Side-chain swaps in an antibody against a Burkholderia SH3 protein

The target is the ligand-binding protein SH3 from the Burkholderia cepacia complex, possibly a single domain of it: MNYVVTKPHRSEYPNPIRLNKGDPFVIGEKDQGPEGWDNWFFCTAPGQAGGWVPLQVIERLADGTGRALEDYTARELDVDAGETLIGFRILNGWVWCERLSCDDAGWVPLRNLEADGE

The starting antibody Fv has heavy (HC) and light (LC) chains, each numbered sequentially: VH: EVQLVESGGGLVQPGGSLRLSCAASGFTSSSYSMNWVRQAPGKGLEWVSYISGSGRSIYYADSVKGRFTISRDNAKNSLYLQMNSLRAEDTAVYYCARGSLMVVDTYYSESLDYWGQGTLVTVSS VL: DIVMTQSPLSLPVTPGEPASISCRSSQSLDRPNSPTVLDWYLQKPGQSPQLLIYLVSNRASGVPDRFSGSGSGTDFTLKISRVEAEDVGVYYCMQSRKIYTFGQGTRLEIK

Computed backbone of the complex, before any changes:
């Protein structure tokens, strides 16, 4: 789906967490942020600074740790108002977006976007 | 009932111009992306151009960039392709196709779910 | 650009027998946080193309369940469990990750 950026967004995490399916991690605090951003958890994995992981990617194990249900990255996309993006997934108030002109991709808050189509 | 009807094809000399139209009915045009896809005689499908529902996002195949211009008039439910500097290799049947959002769980993409009958463009000296 | 390569290019089939069509992309269509965007289209003789399968394995409305899609990464397959006379035509895969690119087509014929 095409989106137009209505409000700029900048990533706060230069080294976003990256997980492959089956990777173990420690499940941390749930995000207490704006409406629709619940079900994001701050997780840490071996050798990484940590990052926000959506509930849909988390398998909670018996010992209280997490395992990734799919490949995932917390990478956010730096965008300016007026840019056009293609979205592929909506999770918990965020859209995974991609620029068609290059391989640049990442999460953008849904509230910063306007859908261009259905 | 969704219908797409192309028109404006014909015989044109190399270097000439032609404007294709696609009349849409049975859906709200501004809610869907639209595409032109061509098929040279006896050959496969080649995507040509894309325009978003509002017209704010436009893309072209490299083979037509700078020569073709896609546009739409949502008040008339119409899609257009202005073709300039035509070449023999532009000879094809040109289809308009509707891009529709396909959703599975939390994932989505656009697929070409409705196509017109096509209009033939022949570029020949 | 992502190049889509189909095999075979010609597929004669006896009615009632299965058919399998392969599609390979020049780079993986799998991405983190993103679906695998691979469609299949059928163009019957003298007709416009029609959508058969979207997002690898999901049948479009009205498509019989004898059609199934599968695959991941760079390798994708369309299967027809029992070919019928009405299945004759040219089958195209299409990626929609980066601009749309069709495969060159597989012509299915009844022998």
């Amino acid at each position: 789906m095409n989106y137009v950026v209505t409000k700029p967004h900048r990533s706060e995490y230069p080294n976003p967490i990256r997980l492959n399916k089956g990777d173990p991690f420690v499940i941390g605090e749930k995000d207490q942020g704006p409406e629709g951003w619940d079900n994001w958890f701050f997780c840490t994995a071996p050798g990484q600074a940590g990052g926000w992981v959506p509930l849909q990617v988390i398998e909670r194990l018996a010992d209280g740790t997490g395992r990734a249900l799919e490949d995932y990255t917390a990478r956010e996309l730096d965008v300016d108002a007026g840019e056009t993006l293609i979205g592929f997934r909506i999770l918990n108030g965020w859209v995974w977006c991609e620029r068609l002109s290059c391989d640049d991709a990442g999460w953008v808050p849904l509230r910063n976007l306007e859908a261009d189509g259905e | 009932e969704v219908q797409l009807v192309e028109s404006g094809g014909g015989l044109v000399q190399p270097g000439g111009s032609l404007r294709l139209s696609c009349a849409a009915s049975g859906f709200t045009s501004s809610s869907y992306s639209m595409n032109w896809v061509r098929q040279a005689p006896g050959k496969g499908l080649e995507w040509v151009s894309y325009i978003s529902g509002s017209g704010r996002s436009i893309y072209y195949a490299d083979s037509v960039k700078g020569r073709f211009t896609i546009s739409r008039d949502n008040a008339k439910n119409s899609l257009y392709l202005q073709m300039n500097s035509l070449r023999a290799e532009d000879t094809a049947v040109y289809y308009c196709a509707r891009g529709s959002l396909m959703v599975v769980d939390t994932y989505y993409s656009e697929s070409l779910d409705y196509w017109g009958q096509g209009t033939l463009v022949t570029v020949s000296s | 650009d992502i190049v889509m390569t189909q095999s075979p290019l010609s597929l004669p089939v006896t009615p009632g027998e299965p058919a399998s069509i392969s599609c390979r992309s020049s780079q993986s269509l799998d991405r983190p946080n993103s679906p695998t965007v691979l469609d299949w289209y059928l163009q019957k003789p003298g007709q416009s193309p029609q959508l058969l399968i979207y997002l690898v394995s999901n049948r479009a409305s009205g498509v019989p369940d004898r059609f199934s899609g599968s695959g991941s990464g760079t390798d994708f397959t369309l299967k027809i469990s029992r070919v019928e006379a009405e299945d004759v035509g040219v089958y195209y895969c299409m990626q929609s990750r980066k601009i749309y690119t069709f495969g060159q087509g597989t012509r299915l014929e009844i022998k």

All structures and effects on binding described here are computed, not measured.

The first variant carries HC S52->Y, in CDR-H2, and computed binding goes down. In the starting design, the serine hydrogen-bonds to D116, in a loop near the target's C-terminus. The tyrosine cannot be placed with confidence, so its contacts are unknown. A likely explanation is that its hydroxyl, at the far end of a bulky ring, cannot stand in for one close to the backbone. The starting design remains the template, the best design so far and the basis for the next swap.

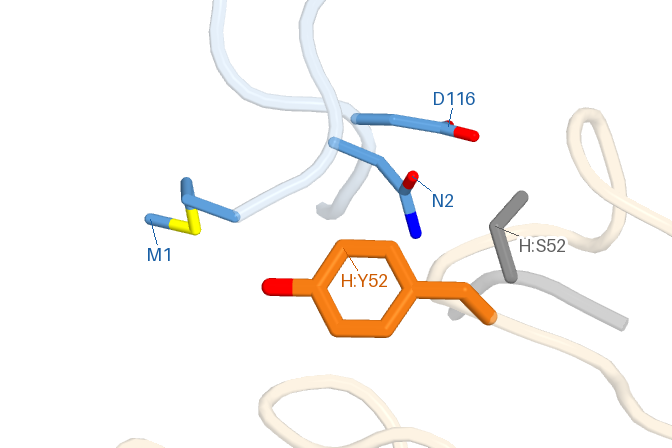
HC S52->Y with target M1, N2 and D116, showing the old side chain in gray, the new one in orange and target residues in blue. Here and below, any dashes link polar atoms that lie close in one sampled model; some don't hold up in repeat predictions, and the text doesn't count them.

For HC L101->F, in CDR-H3, the predicted effect is strongly negative. The leucine rests against M1, the target's first residue. Phenylalanine is also hydrophobic, but it is larger and more rigid, and it may not fit the same space. Its modelled position is too uncertain to confirm this, and the leucine stays.

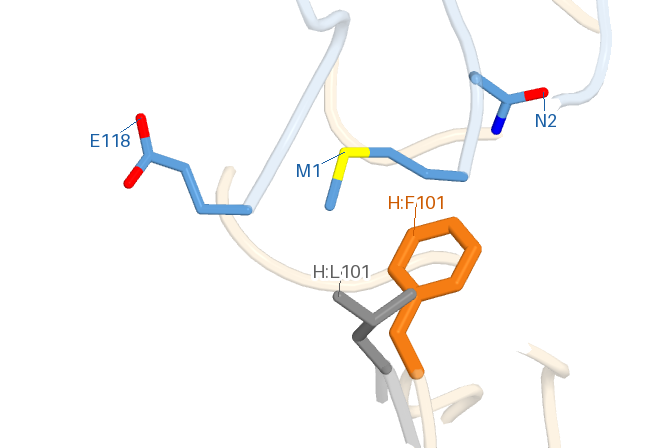
HC L101->F with target M1, N2 and E118.

LC S96->T, in CDR-L3, leaves computed binding about where it was. Serine and threonine both make only glancing contact with target F88. The added methyl group seems to find nothing useful to do at this distance, and the template is unchanged.

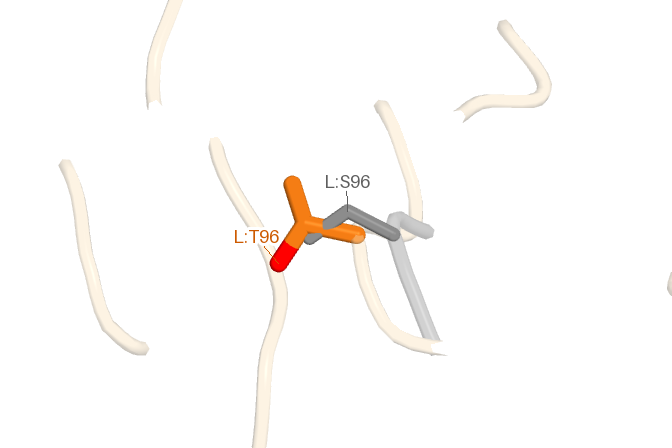
LC S96->T, with no target residue near enough to be drawn.

The CDR-H1 swap HC Y32->K is expected to enhance affinity. The tyrosine hydrogen-bonds to E118, the target's last residue, whereas the lysine has no lasting contact with the target, so the contacts do not explain the gain. A positive charge might be attracted to the acidic tail from a distance, but that is conjecture. This variant becomes the template.

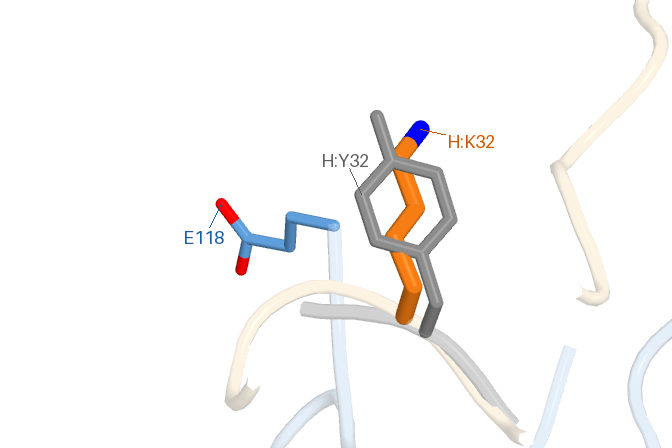
HC Y32->K with target E118.

With LC S34->N, in CDR-L1, computed binding falls sharply. The serine only brushes target F88, W96 and E98. The asparagine lies against F88 and hydrogen-bonds to W96 and E98, while LC P32 gains contact with target D71. On contacts alone, this would look like an improvement. Perhaps the larger amide crowds the site, or its bonds fail to repay the cost of shedding water. The serine is kept.

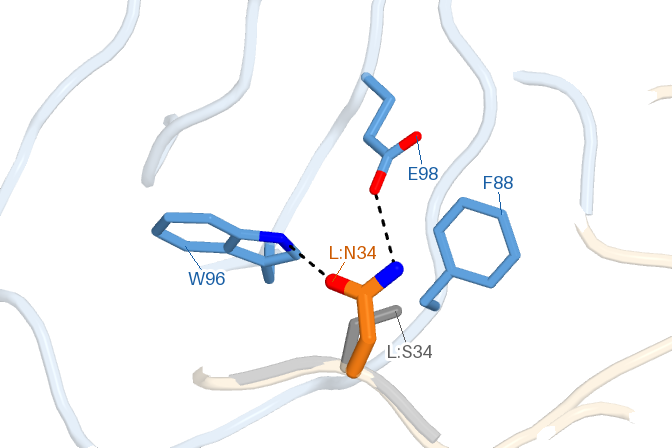
LC S34->N with target F88, W96 and E98.

LC P32->R, in the same loop, is neither superior nor inferior by the score. The proline lightly touches target D71, T73 and W96. The arginine stretches along R18, D71, Y72 and T73, and hydrogen-bonds to N20 and the backbone of L19. It also brings its positive charge close to that of target R18, and repulsion may cancel what the wider contact offers. The swap is not adopted.

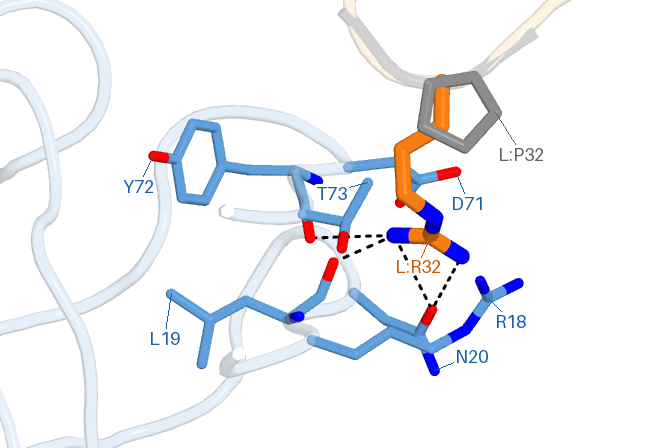
LC P32->R with target R18, L19, N20, D71, Y72 and T73.

Back in CDR-H2, HC S52->L is expected to reduce affinity. Leucine sits against target N2 and D116 as serine does, but it has no hydroxyl to bond with D116. The neighboring HC S54 also loses a hydrogen bond to that aspartate, and acidic HC E110 comes close to it. Farther away, other contacts shift, including the loss of a bond from HC Y107 to target E70. Together with the tyrosine result, this suggests that the position needs a small polar side chain, and the template keeps its serine.

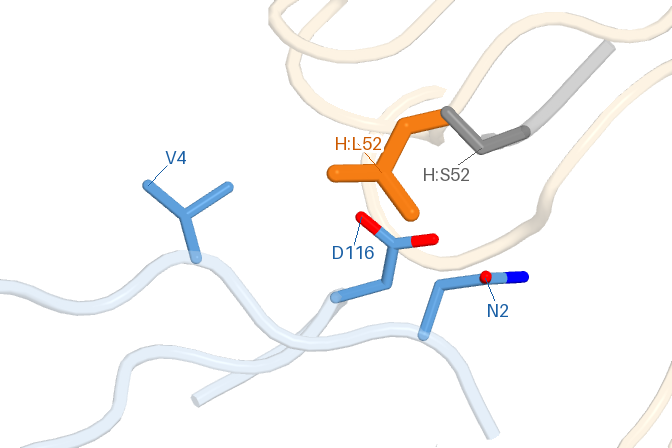
HC S52->L with target N2, V4 and D116.

Computed binding goes up with HC Y108->L, in CDR-H3. In the template, the tyrosine lies across F88, R89 and I90 on a target strand and forms a main-chain hydrogen bond with F88. Leucine preserves that bond and the contacts with F88 and I90, giving up the one with R89. Elsewhere, LC P32 settles against target D71. The ring is evidently dispensable, and a compact aliphatic group may fit the hydrophobic pair more comfortably. The leucine joins HC K32 in the template.

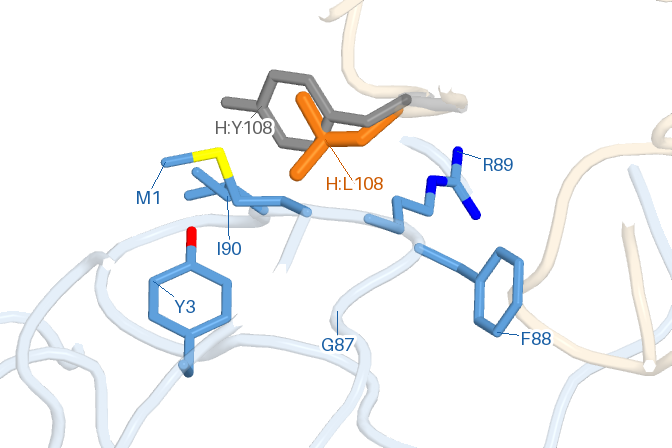
HC Y108->L with target M1, Y3, G87, F88, R89 and I90.

The next variant, LC R97->L in CDR-L3, is far inferior by the score. The arginine forms a salt bridge with target E98. Leucine leans on target F88 instead, and LC S34 gains a hydrogen bond to target W96. These additions apparently fall well short of replacing the charge pair, and a hydrocarbon is a poor neighbor for a carboxylate. The arginine is retained.

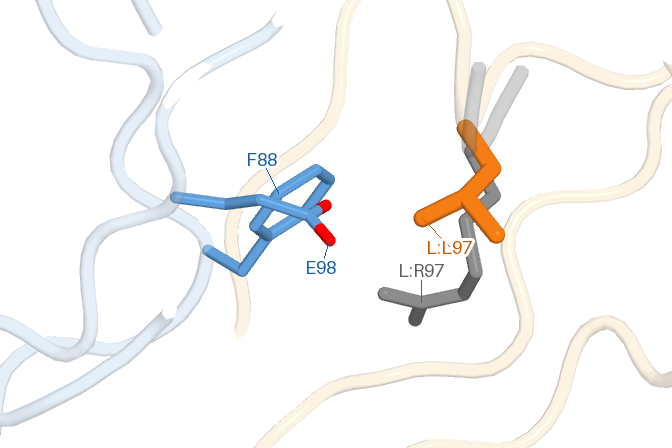
LC R97->L with target F88 and E98.

HC T106->N, in CDR-H3, has a negative predicted effect. Both residues touch target L91 and pair with I90 through the main chain, but only threonine hydrogen-bonds to target R89. The light chain shifts too: LC P32 leaves target D71 and Y72, while LC S34 and I99 gain contacts. The missing bond to R89 is the most direct candidate for the loss. Threonine's branched shape also favors an extended backbone, which may help it lie along the target strand. The template does not change.

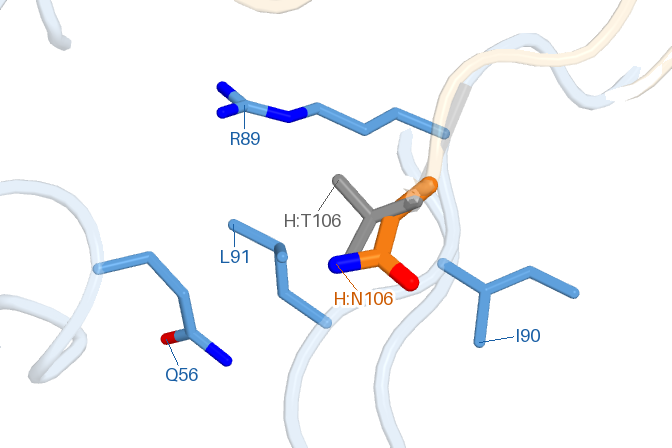
HC T106->N with target Q56, R89, I90 and L91.

Swapping HC R56->K, in CDR-H2, has little predicted effect either way. The arginine rests on target V4, while the lysine just grazes V4, T84 and D116. In the light chain, S34 gains a bond to target W96 and I99 meets target L100. Close contact with V4 may be worth little, or these gains may offset its loss. Since both side chains are positive, the variant does not test whether charge matters here. Arginine stays in the template.

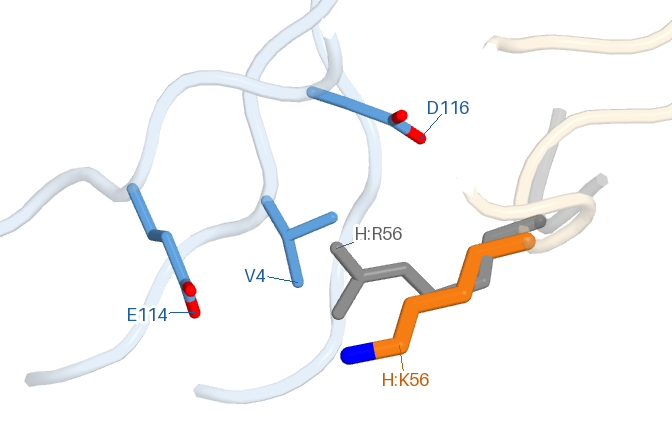
HC R56->K with target V4, E114 and D116.

LC R97->Q lowers computed binding. The salt bridge to target E98 disappears, and the glutamine makes only faint contact with target F88, E98 and L100. Once again LC S34 bonds to target W96 without rescuing the variant. Glutamine costs less than leucine did, perhaps because a polar group is easier to accommodate beside an acid. Both results point to the value of the positive charge, which is kept.

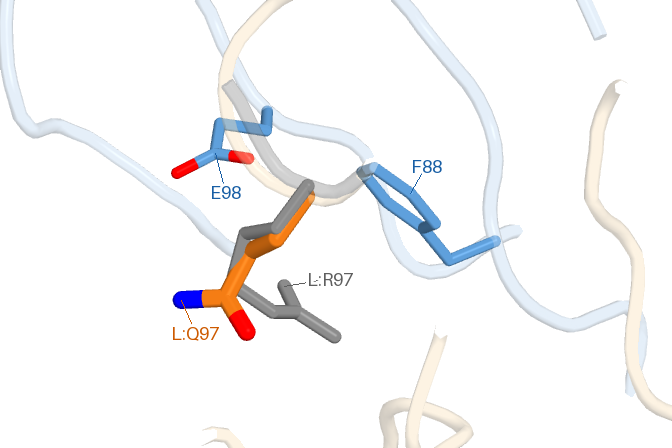
LC R97->Q with target F88 and E98.

For LC N33->L, in CDR-L1, the predicted effect is positive. The asparagine sits among the aromatic rings of target Y72, W96 and W107 and hydrogen-bonds to the backbone of T73. Leucine gives up that bond but keeps the aromatic contacts. Being similar in size and nonpolar, it is probably cheaper to bury among these rings than an amide. The wider interface also adjusts: HC G53 bonds to target D116 through its backbone, HC L108 reaches target M1, and LC S34 moves onto target F88, while LC P32 and V37 let go of target Y72 and F88, respectively. The swap is carried forward.

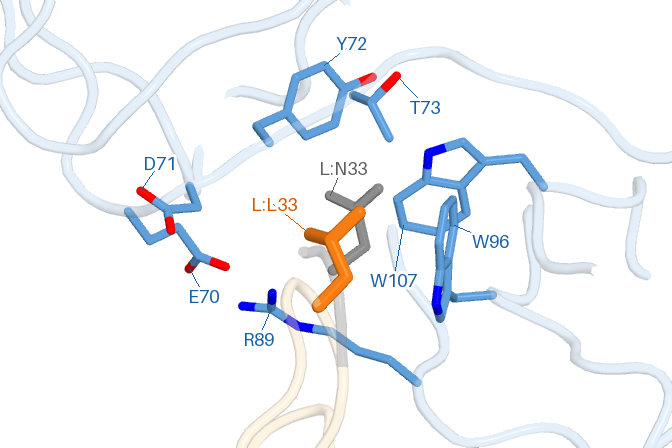
LC N33->L with target E70, D71, Y72, T73, R89, W96 and W107.

Next door, LC P32->L is superior to the template by the score. The proline now rests on target D71. Leucine extends that contact to R18 and T73, and its backbone hydrogen-bonds to target W96. Arginine covered much of this surface without a predicted gain, so leucine's advantage may lie in reaching it without placing a positive charge beside R18. The two were tried on different templates, however, so the comparison is imperfect. The leucine is adopted.

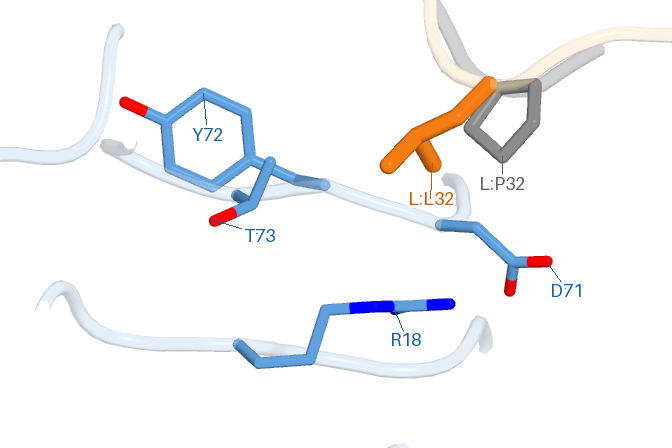
LC P32->L with target R18, D71, Y72 and T73.

The best design overall combines HC Y32->K/Y108->L with LC P32->L/N33->L. It is far superior to the starting design by the score, and its interface is predicted with confidence.

Its sequence is: VH: EVQLVESGGGLVQPGGSLRLSCAASGFTSSSKSMNWVRQAPGKGLEWVSYISGSGRSIYYADSVKGRFTISRDNAKNSLYLQMNSLRAEDTAVYYCARGSLMVVDTYLSESLDYWGQGTLVTVSS VL: DIVMTQSPLSLPVTPGEPASISCRSSQSLDRLLSPTVLDWYLQKPGQSPQLLIYLVSNRASGVPDRFSGSGSGTDFTLKISRVEAEDVGVYYCMQSRKIYTFGQGTRLEIK

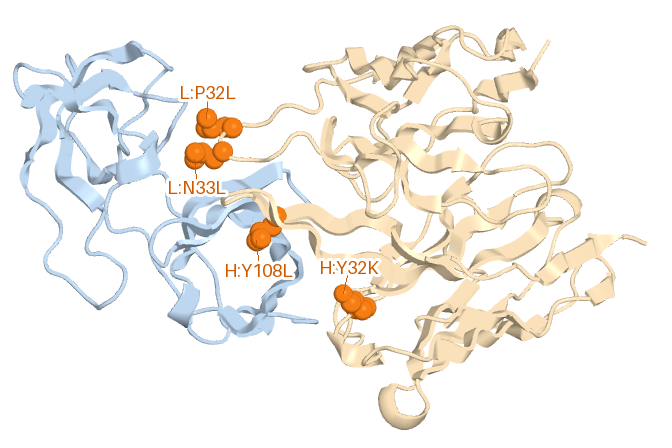
The whole final complex, with the target in pale blue, the antibody in pale orange and the side chains that differ from the start as orange spheres.

Against this target, the predictions favor moderately sized aliphatic side chains at several contact points: leucine at LC 33 among target Y72, W96 and W107, at LC 32 across target R18, D71 and T73, at HC 108 on target F88 and I90, and at HC 101 on target M1. CDR-H3 holds the target's F88 to I90 strand through main-chain bonds, supported by the bond from HC T106 to target R89. Target D116 is best met by a small hydroxyl residue at HC 52. Positive charge is favored at LC 97, near target E98, although in the final model it is LC R31 that forms the salt bridge there. Lysine is preferred to tyrosine at HC 32 for reasons that remain unclear, while LC 96 and HC 56 tolerate the conservative swaps tried.

The predictions argue against extra bulk at HC 52, HC 101 and LC 34, against asparagine at HC 106, and against neutral residues at LC 97. They also caution against judging a side chain by its hydrogen bonds alone, since computed binding improves on giving one up at LC 33 and drops steeply on adding them at LC 34.